The target is the lysozyme inhibitor LprI-like N-terminal domain-containing protein from Aeromonas.

Target sequence: MKRLSFALFFISLSVFSNTDRNCDISAPSTNLAACYESKSKQADAELNKTYNNLKSTLLSSGYDKQSKEKYWSQLVQSQRYWIKLRDAQCYARGAFFEDSSIAQLIEIKKCLMNITKERVFFLNNEIQFIHDLP

Starting minibinder sequence: DEDDPFNQFREETMKRVRLQDAKYYAKELIKIIEKYKNSGKEITEEELEQIIILIALIKKNLLQ

Here is the predicted structure of the unmutated complex.
């Protein structure tokens, strides 16, 4: 088997498995974009999981239906505003890069990943808040 | 789930973002091809690797 064929195999694995570690900022820009897209998707999946856990925690709590509905309605509204805020902040960073460039996309995706991870932390704190209620 | 109002909003946003991302990757792919065509040089191993990654990213974002 030629060494080139072995290298192509590693490249394919690198594209799909670049999700486990920090993205290598010295890598070629295309590889870096793939890494941050994967990391941003992972952060979005974690956000969705944590959001569902919060809903389940609330529903299983011993509080009355009206309190649960009011809390959840406001939490949902906060999530909608948060997505808009996150996207605005991250796309604003893109202003310093050529429009539609891979460098602009890398900066936007890195920002999306980081802010989404912060929101996961917030939602986990909400889960703990509900658990700690008298 | 599909009836959760935040999930509906999130899915709509993600669809728009995926198409936008695919356009970023397609533009970069075109830039590489035009550079190669205009230079008259053979494609390098590094350029081939970048093309393969870009095609995979376009496919992933359009088929998701």
């Amino acid at each position: 088997m030629k060494r080139l064929s072995f290298a192509l195999f590693f490249i394919s694995l690198s594209v799909f498995s670049n999700t486990d570690r920090n993205c290598d900022i010295s890598a070629p820009s295309t590889n870096l974009a793939a890494c941050y897209e994967s990391k941003s998707k992972q952060a979005d999946a974690e956000l969705n999981k944590t959001y569902n856990n919060l809903k389940s925690t609330l529903l299983s709590s011993g509080y009355d239906k009206q309190s649960k509905e009011k809390y959840w309605s406001q939490l949902v509204q906060s999530q909608r505003y948060w997505i808009k805020l996150r996207d605005a902040q991250c796309y604003a960073r893109g202003a310093f890069f050529e429009d539609s460039s891979i460098a602009q996309l890398i900066e936007i995706k890195k920002c999306l990943m980081n802010i989404t991870k912060e929101r996961v932390f917030f939602l986990n704190n909400e889960i703990q808040f509900i658990h700690d209620l008298p | 789930d599909e009836d959760d109002p935040f999930n509906q909003f999130r899915e709509e946003t993600m669809k728009r973002v995926r198409l936008q991302d695919a356009k970023y990757y397609a533009k970069e792919l075109i830039k590489i091809i035009e550079k190669y065509k205009n230079s008259g040089k053979e494609i390098t191993e590094e350029e081939l690797e970048q093309i393969i990654i870009l095609i995979a990213l376009i496919k992933k974002n359009l088929l998701q």

All structures and binding outcomes here are computational estimates, and none has been measured.

## Variant 1: I53Y and L54Y

Making I53Y and L54Y in helix 2 gives a far poorer predicted binder than the starting design, which serves as the template until a variant improves on it. Binder Ile53 originally rests against target Ile11 and Thr30, and binder Leu54 also meets Thr30. With the tyrosines, the binder cannot be placed reliably. The rings may be too bulky, but their effects cannot be separated.

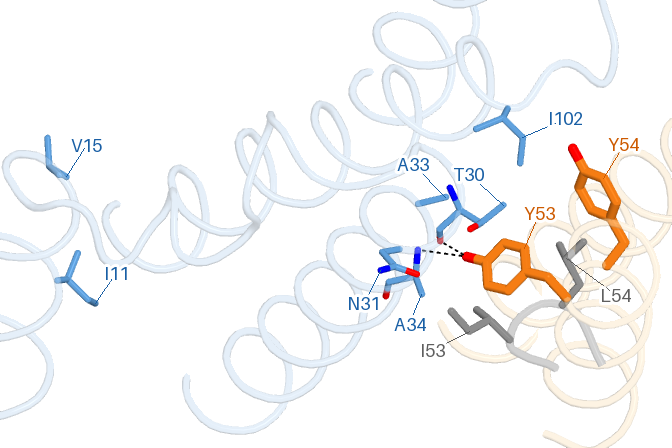
I53Y and L54Y near target Ile11, Thr30 and Ala34, with old side chains in gray, new ones in orange and target residues in blue. The close-ups each come from a single predicted structure, whose polar contacts are dashed; the discussion ignores those that don't recur across predictions.

## Variant 2: D21T and I52V

D21T in helix 1 and I52V in helix 2 are together predicted to be neutral. Binder Asp21 forms a salt bridge with target Lys109 but lies near the negative target Glu37. Threonine hydrogen-bonds to Lys109 and touches target Leu105, so removing an attraction and a repulsion may even out. The shorter valine gives up contact with target Leu8.

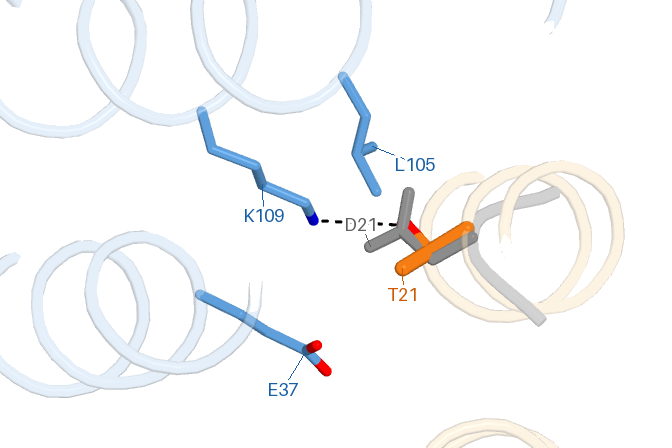
D21T beside target Glu37, Leu105 and Lys109.

## Variant 3: F6W

The helix 1 substitution F6W leaves predicted binding about the same. Binder Phe6 sits against target Tyr51, Gln79 and Ile83. Tryptophan keeps these partners and also reaches target Trp82, so the site seems to accept a larger ring without rewarding it.

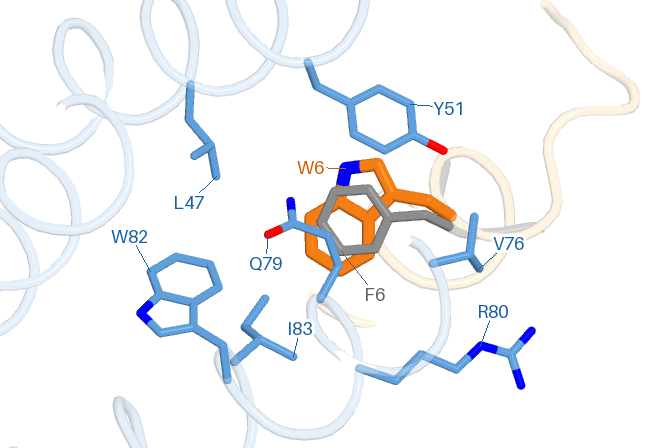
F6W among target Tyr51, Gln79, Trp82 and Ile83.

## Variant 4: Q20N

Q20N, in helix 1, is predicted to be neutral. Binder Gln20 lies against target Tyr91 and hydrogen-bonds to it, whereas the shorter asparagine only grazes it. That bond appears to contribute little.

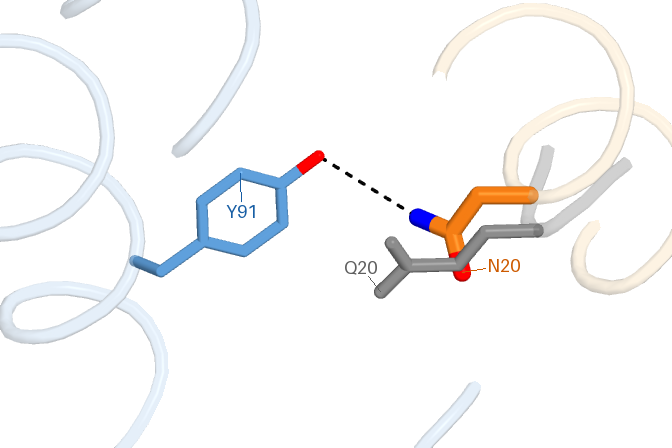
Q20N next to target Tyr91.

## Variant 5: R10Q and I53K

Pairing R10Q in helix 1 with I53K in helix 2 gives neither a better nor a poorer predicted binder. Binder Arg10 leans on target Asn48, while glutamine only brushes target Asp44, Leu47 and Ile83. Binder Lys53 loses target Ile11 but keeps Thr30, perhaps because its aliphatic stem can stand in for isoleucine. A new hydrogen bond from binder Asn7 to target Asn52 may offset the losses.

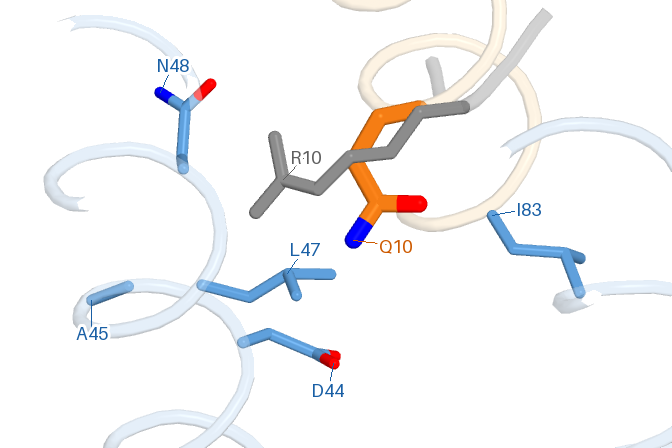
R10Q near target Asp44, Leu47, Asn48 and Ile83.

## Variant 6: Y24Q

Y24Q, in helix 1, is predicted to be deleterious. Binder Tyr24 covers target Ser100, Ser101, Gln104 and Leu105 and hydrogen-bonds to Gln104. Glutamine still touches Ser100 and Leu105 and bonds to the Ser101 backbone, but hydrogen bonds from binder Gln20 to target Tyr91 and from binder Lys27 to target Ser100 disappear. A polar amide is plausibly a poor cover for the nonpolar Leu105.

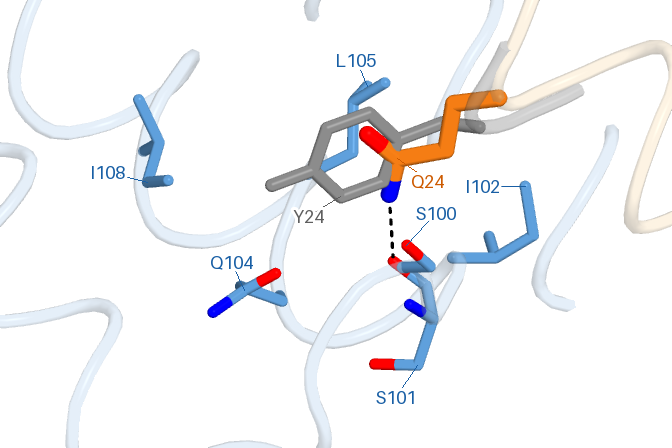
Y24Q against target Ser100, Ser101, Gln104 and Leu105.

## Variant 7: M14D and I53K

The variant carrying M14D in helix 1 and I53K in helix 2 is a poorer predicted binder. Binder Met14 has no persistent partner, but aspartate there brings a negative charge close to target Asp44. Binder Lys53 again keeps target Thr30. Since I53K is tolerated alongside R10Q, repulsion from Asp44 is the likelier cause, although M14D is not tested alone.

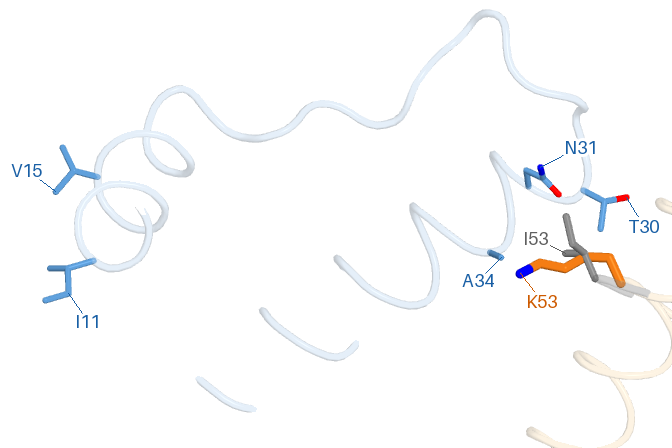
I53K near target Ile11, Thr30 and Ala34.

## Variant 8: F9A and I53E

The predicted effect of F9A in helix 1 with I53E in helix 2 is neutral. Binder Phe9 lies across target Arg80, Ile83 and Lys84. Alanine loses these contacts, though binder Thr13 now meets Ile83. Binder Glu53 retains target Thr30 without Ile11. Losing a whole ring so cheaply suggests that phenylalanine gains little from this largely basic patch.

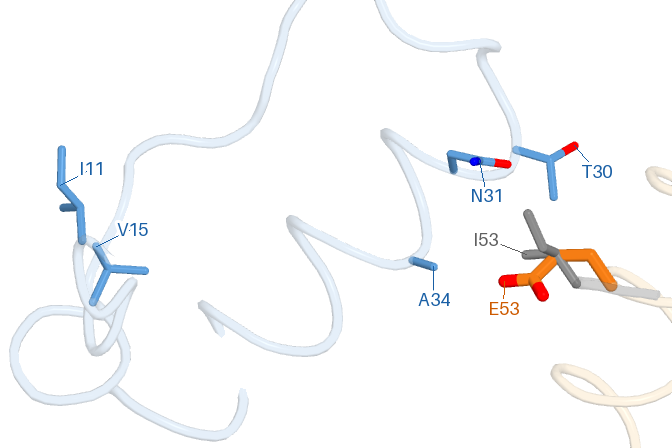
I53E near target Ile11, Thr30 and Ala34.

## Variant 9: D4N and E46K

D4N in the N-terminal loop and E46K in helix 2 together make a poorer predicted binder. Binder Asp4 hydrogen-bonds to target Tyr51 and pairs with target Lys55. Asparagine still touches Tyr51 but bonds to target Asn48 instead. The binder shifts, and its Phe6 leaves target Tyr51 and Gln79 for Asp44 and Leu47. Binder Glu46 has only a glancing contact with target Pro28 to lose, so D4N is the more likely, though unproven, cause.

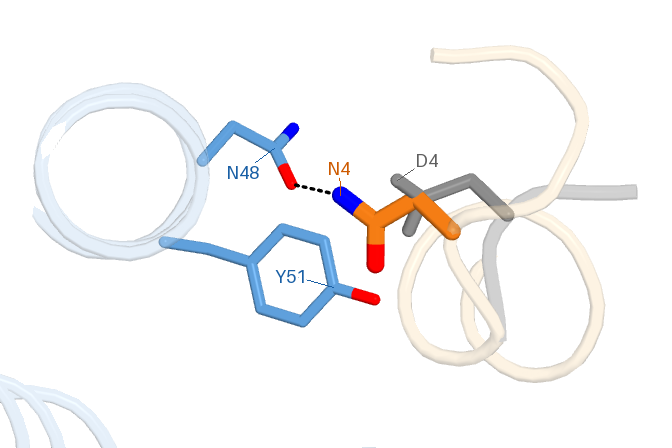
D4N by target Asn48 and Tyr51, with the old binder laid onto the new pose.

## Variant 10: L54Q and L57G

The helix 2 pair L54Q and L57G is predicted to be strongly deleterious. In the template, binder Leu54 and Leu57 rest on target Thr30 and Ala34 respectively, but the variant yields no dependable model of the complex. Lost nonpolar packing and glycine's tendency to loosen a helix could both contribute.

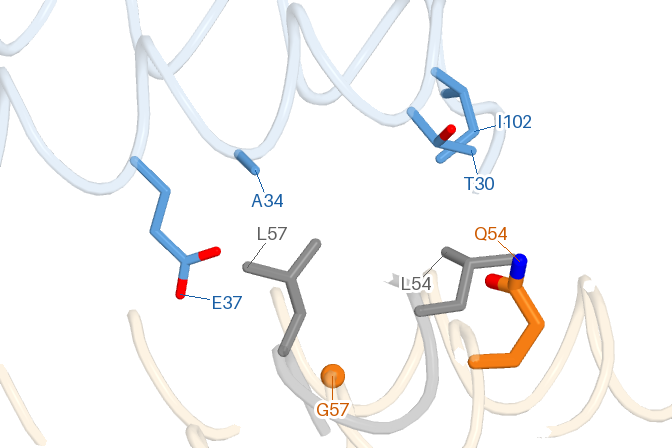
L54Q and L57G near target Thr30, Ala34, Glu37 and Ile102.

## Variant 11: Q20I

With Q20I in helix 1, predicted binding is essentially unchanged. Isoleucine cannot make glutamine's hydrogen bond to target Tyr91 and hardly reaches that residue. As with Q20N, the bond looks dispensable, and the starting design remains the template.

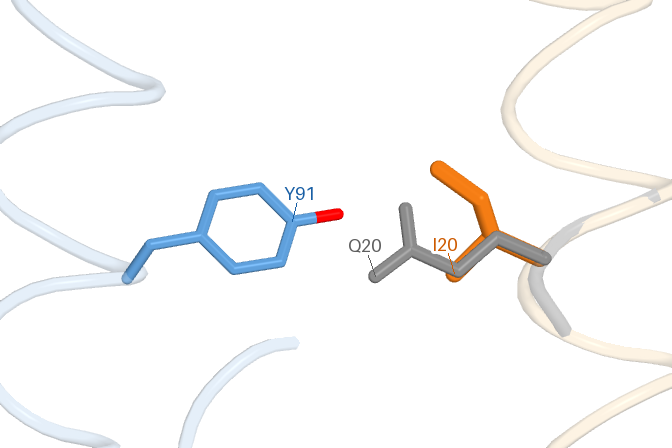
Q20I next to target Tyr91.

## Variant 12: Y24I

Y24I, in helix 1, is predicted to be beneficial, and this variant becomes the template. Isoleucine gives up tyrosine's contacts with target Ser101 and Gln104 but keeps Ser100 and Leu105, and binder Asp21 now settles against Leu105 too. Binder Gln20 and Lys27 lose the same hydrogen bonds as in Y24Q, so those losses alone are unlikely to explain that variant. A compact nonpolar side chain may simply fit Leu105 better.

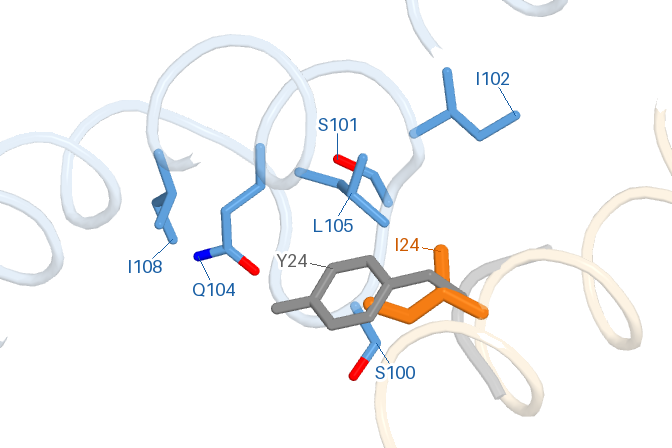
Y24I against target Ser100, Ser101, Gln104 and Leu105.

## Variant 13: P5Y and R10Y

Adding P5Y and R10Y to helix 1 produces a poorer predicted binder. In this template, binder Pro5 touches target Val76, while binder Arg10 forms a salt bridge with target Asp44 and a hydrogen bond with Asn48. Binder Tyr5 bonds to target Arg80 and binder Tyr10 to Asp44, but the charge pairing is gone. Binder Asp4 also cedes target Tyr51 and Lys55 to its neighbour Asp3. Either the lost charge or the rearranged loop could be responsible.

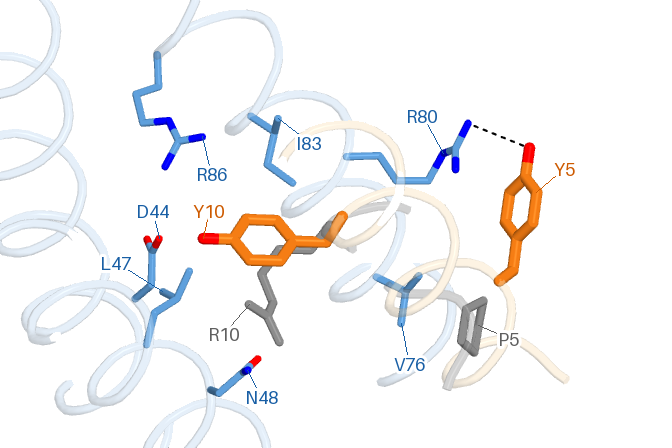
P5Y and R10Y among target Asp44, Asn48, Val76, Arg80 and Ile83.

## Variant 14: I24F

I24F, in helix 1, gives a far poorer predicted binder. Binder Ile24 contacts target Ser100 and Leu105, whereas phenylalanine keeps only Leu105, and binder Asp21 loses its own contact there. The hydrogen bonds of binder Gln20 and Lys27 return without rescuing the variant. A rigid ring lacking tyrosine's bond to target Gln104 may fit badly, though the contacts do not fully explain so large a drop.

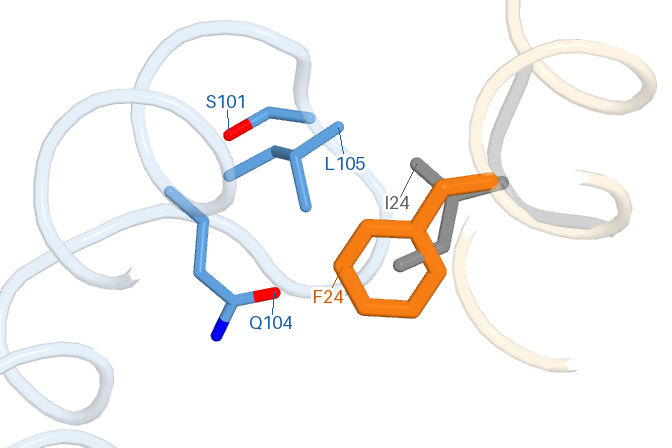
I24F by target Ser101, Gln104 and Leu105, with the old binder laid onto the new pose.

## Variant 15: F9E and V17I

Together, F9E and V17I in helix 1 are predicted to be beneficial, and both join Y24I in the template. Where binder Phe9 only lies against target Arg80 and Ile83, glutamate keeps Ile83 and forms salt bridges with target Arg80 and Lys84. Binder Ile17, like valine, makes only light contacts around target Tyr91 and Lys109. Charge pairing is the likelier source of the gain, though neither substitution is isolated. The gain comes despite loss of the salt bridge from binder Asp4 to target Lys55.

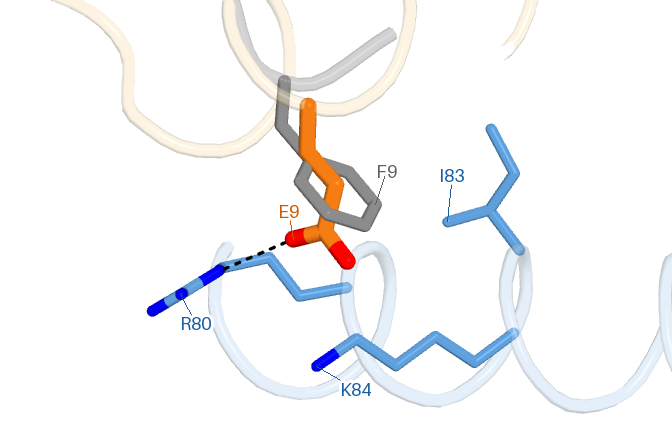
F9E facing target Arg80, Ile83 and Lys84.

## Variant 16: E9D and T13S

E9D with T13S, both in helix 1, makes a better predicted binder, and both are carried forward. Binder Asp9 retains glutamate's salt bridges and rests on target Arg80 in place of Ile83. Binder Thr13 only skims target Arg86 and Asp87, but serine hydrogen-bonds to both and touches Ile83. Binder Arg16 also gains a salt bridge with Asp87. The smaller side chains may jointly let the helix sit closer.

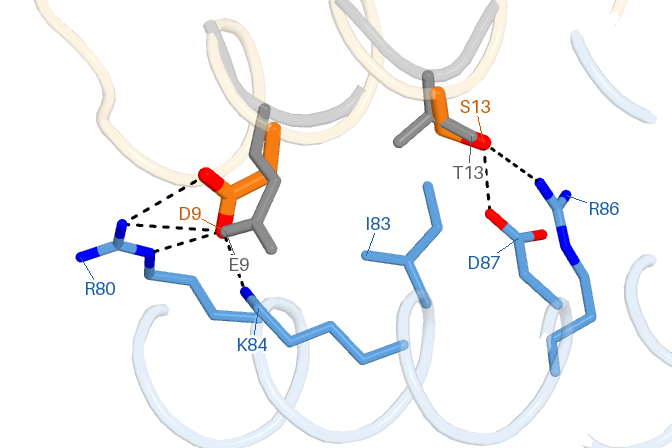
E9D and T13S facing target Arg80, Ile83, Lys84, Arg86 and Asp87.

## The final design and what the target wants

Variant 16 is the best overall and a far better predicted binder than the start, with a confidently modelled interface. Its net substitutions are F9D, T13S, V17I and Y24I.

Final sequence: DEDDPFNQDREESMKRIRLQDAKIYAKELIKIIEKYKNSGKEITEEELEQIIILIALIKKNLLQ

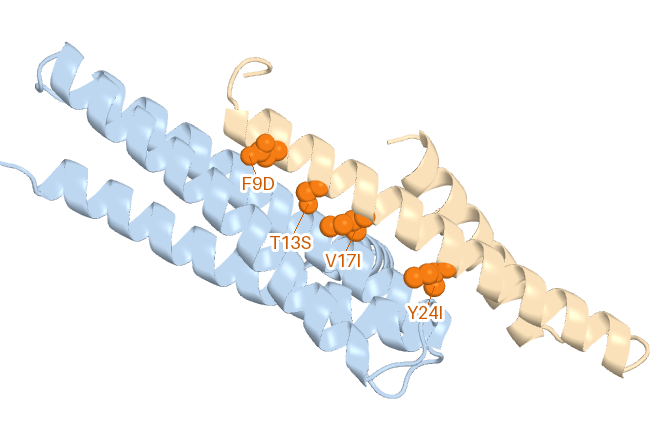
The whole final complex, with the target in pale blue, the binder in pale orange and side chains that differ from the start as orange spheres.

Along binder helix 1, the predictions favor an acidic residue at position 9 facing target Arg80 and Lys84, together with a small hydroxyl side chain at 13 for target Arg86 and Asp87. At 24 they favor a compact aliphatic residue against target Leu105, the only gain traced to a single substitution. The modelled interface also rests on binder Asp4 bonding to target Tyr51, an aromatic residue at 6 beside target Tyr51 and Ile83, and binder Arg10 near target Asp44, although glutamine is tolerated there alongside I53K. In helix 2, the predictions favor keeping binder Leu54 and Leu57 against target Thr30 and Ala34. Binder positions 20 and 53 appear more permissive.

The predictions argue against glutamine or phenylalanine at binder position 24. With less certainty, because the substitutions come in pairs, they also disfavor an acid at 14 near target Asp44, asparagine at 4, tyrosines at 5 and 10 or at 53 and 54, and glutamine at 54 with glycine at 57.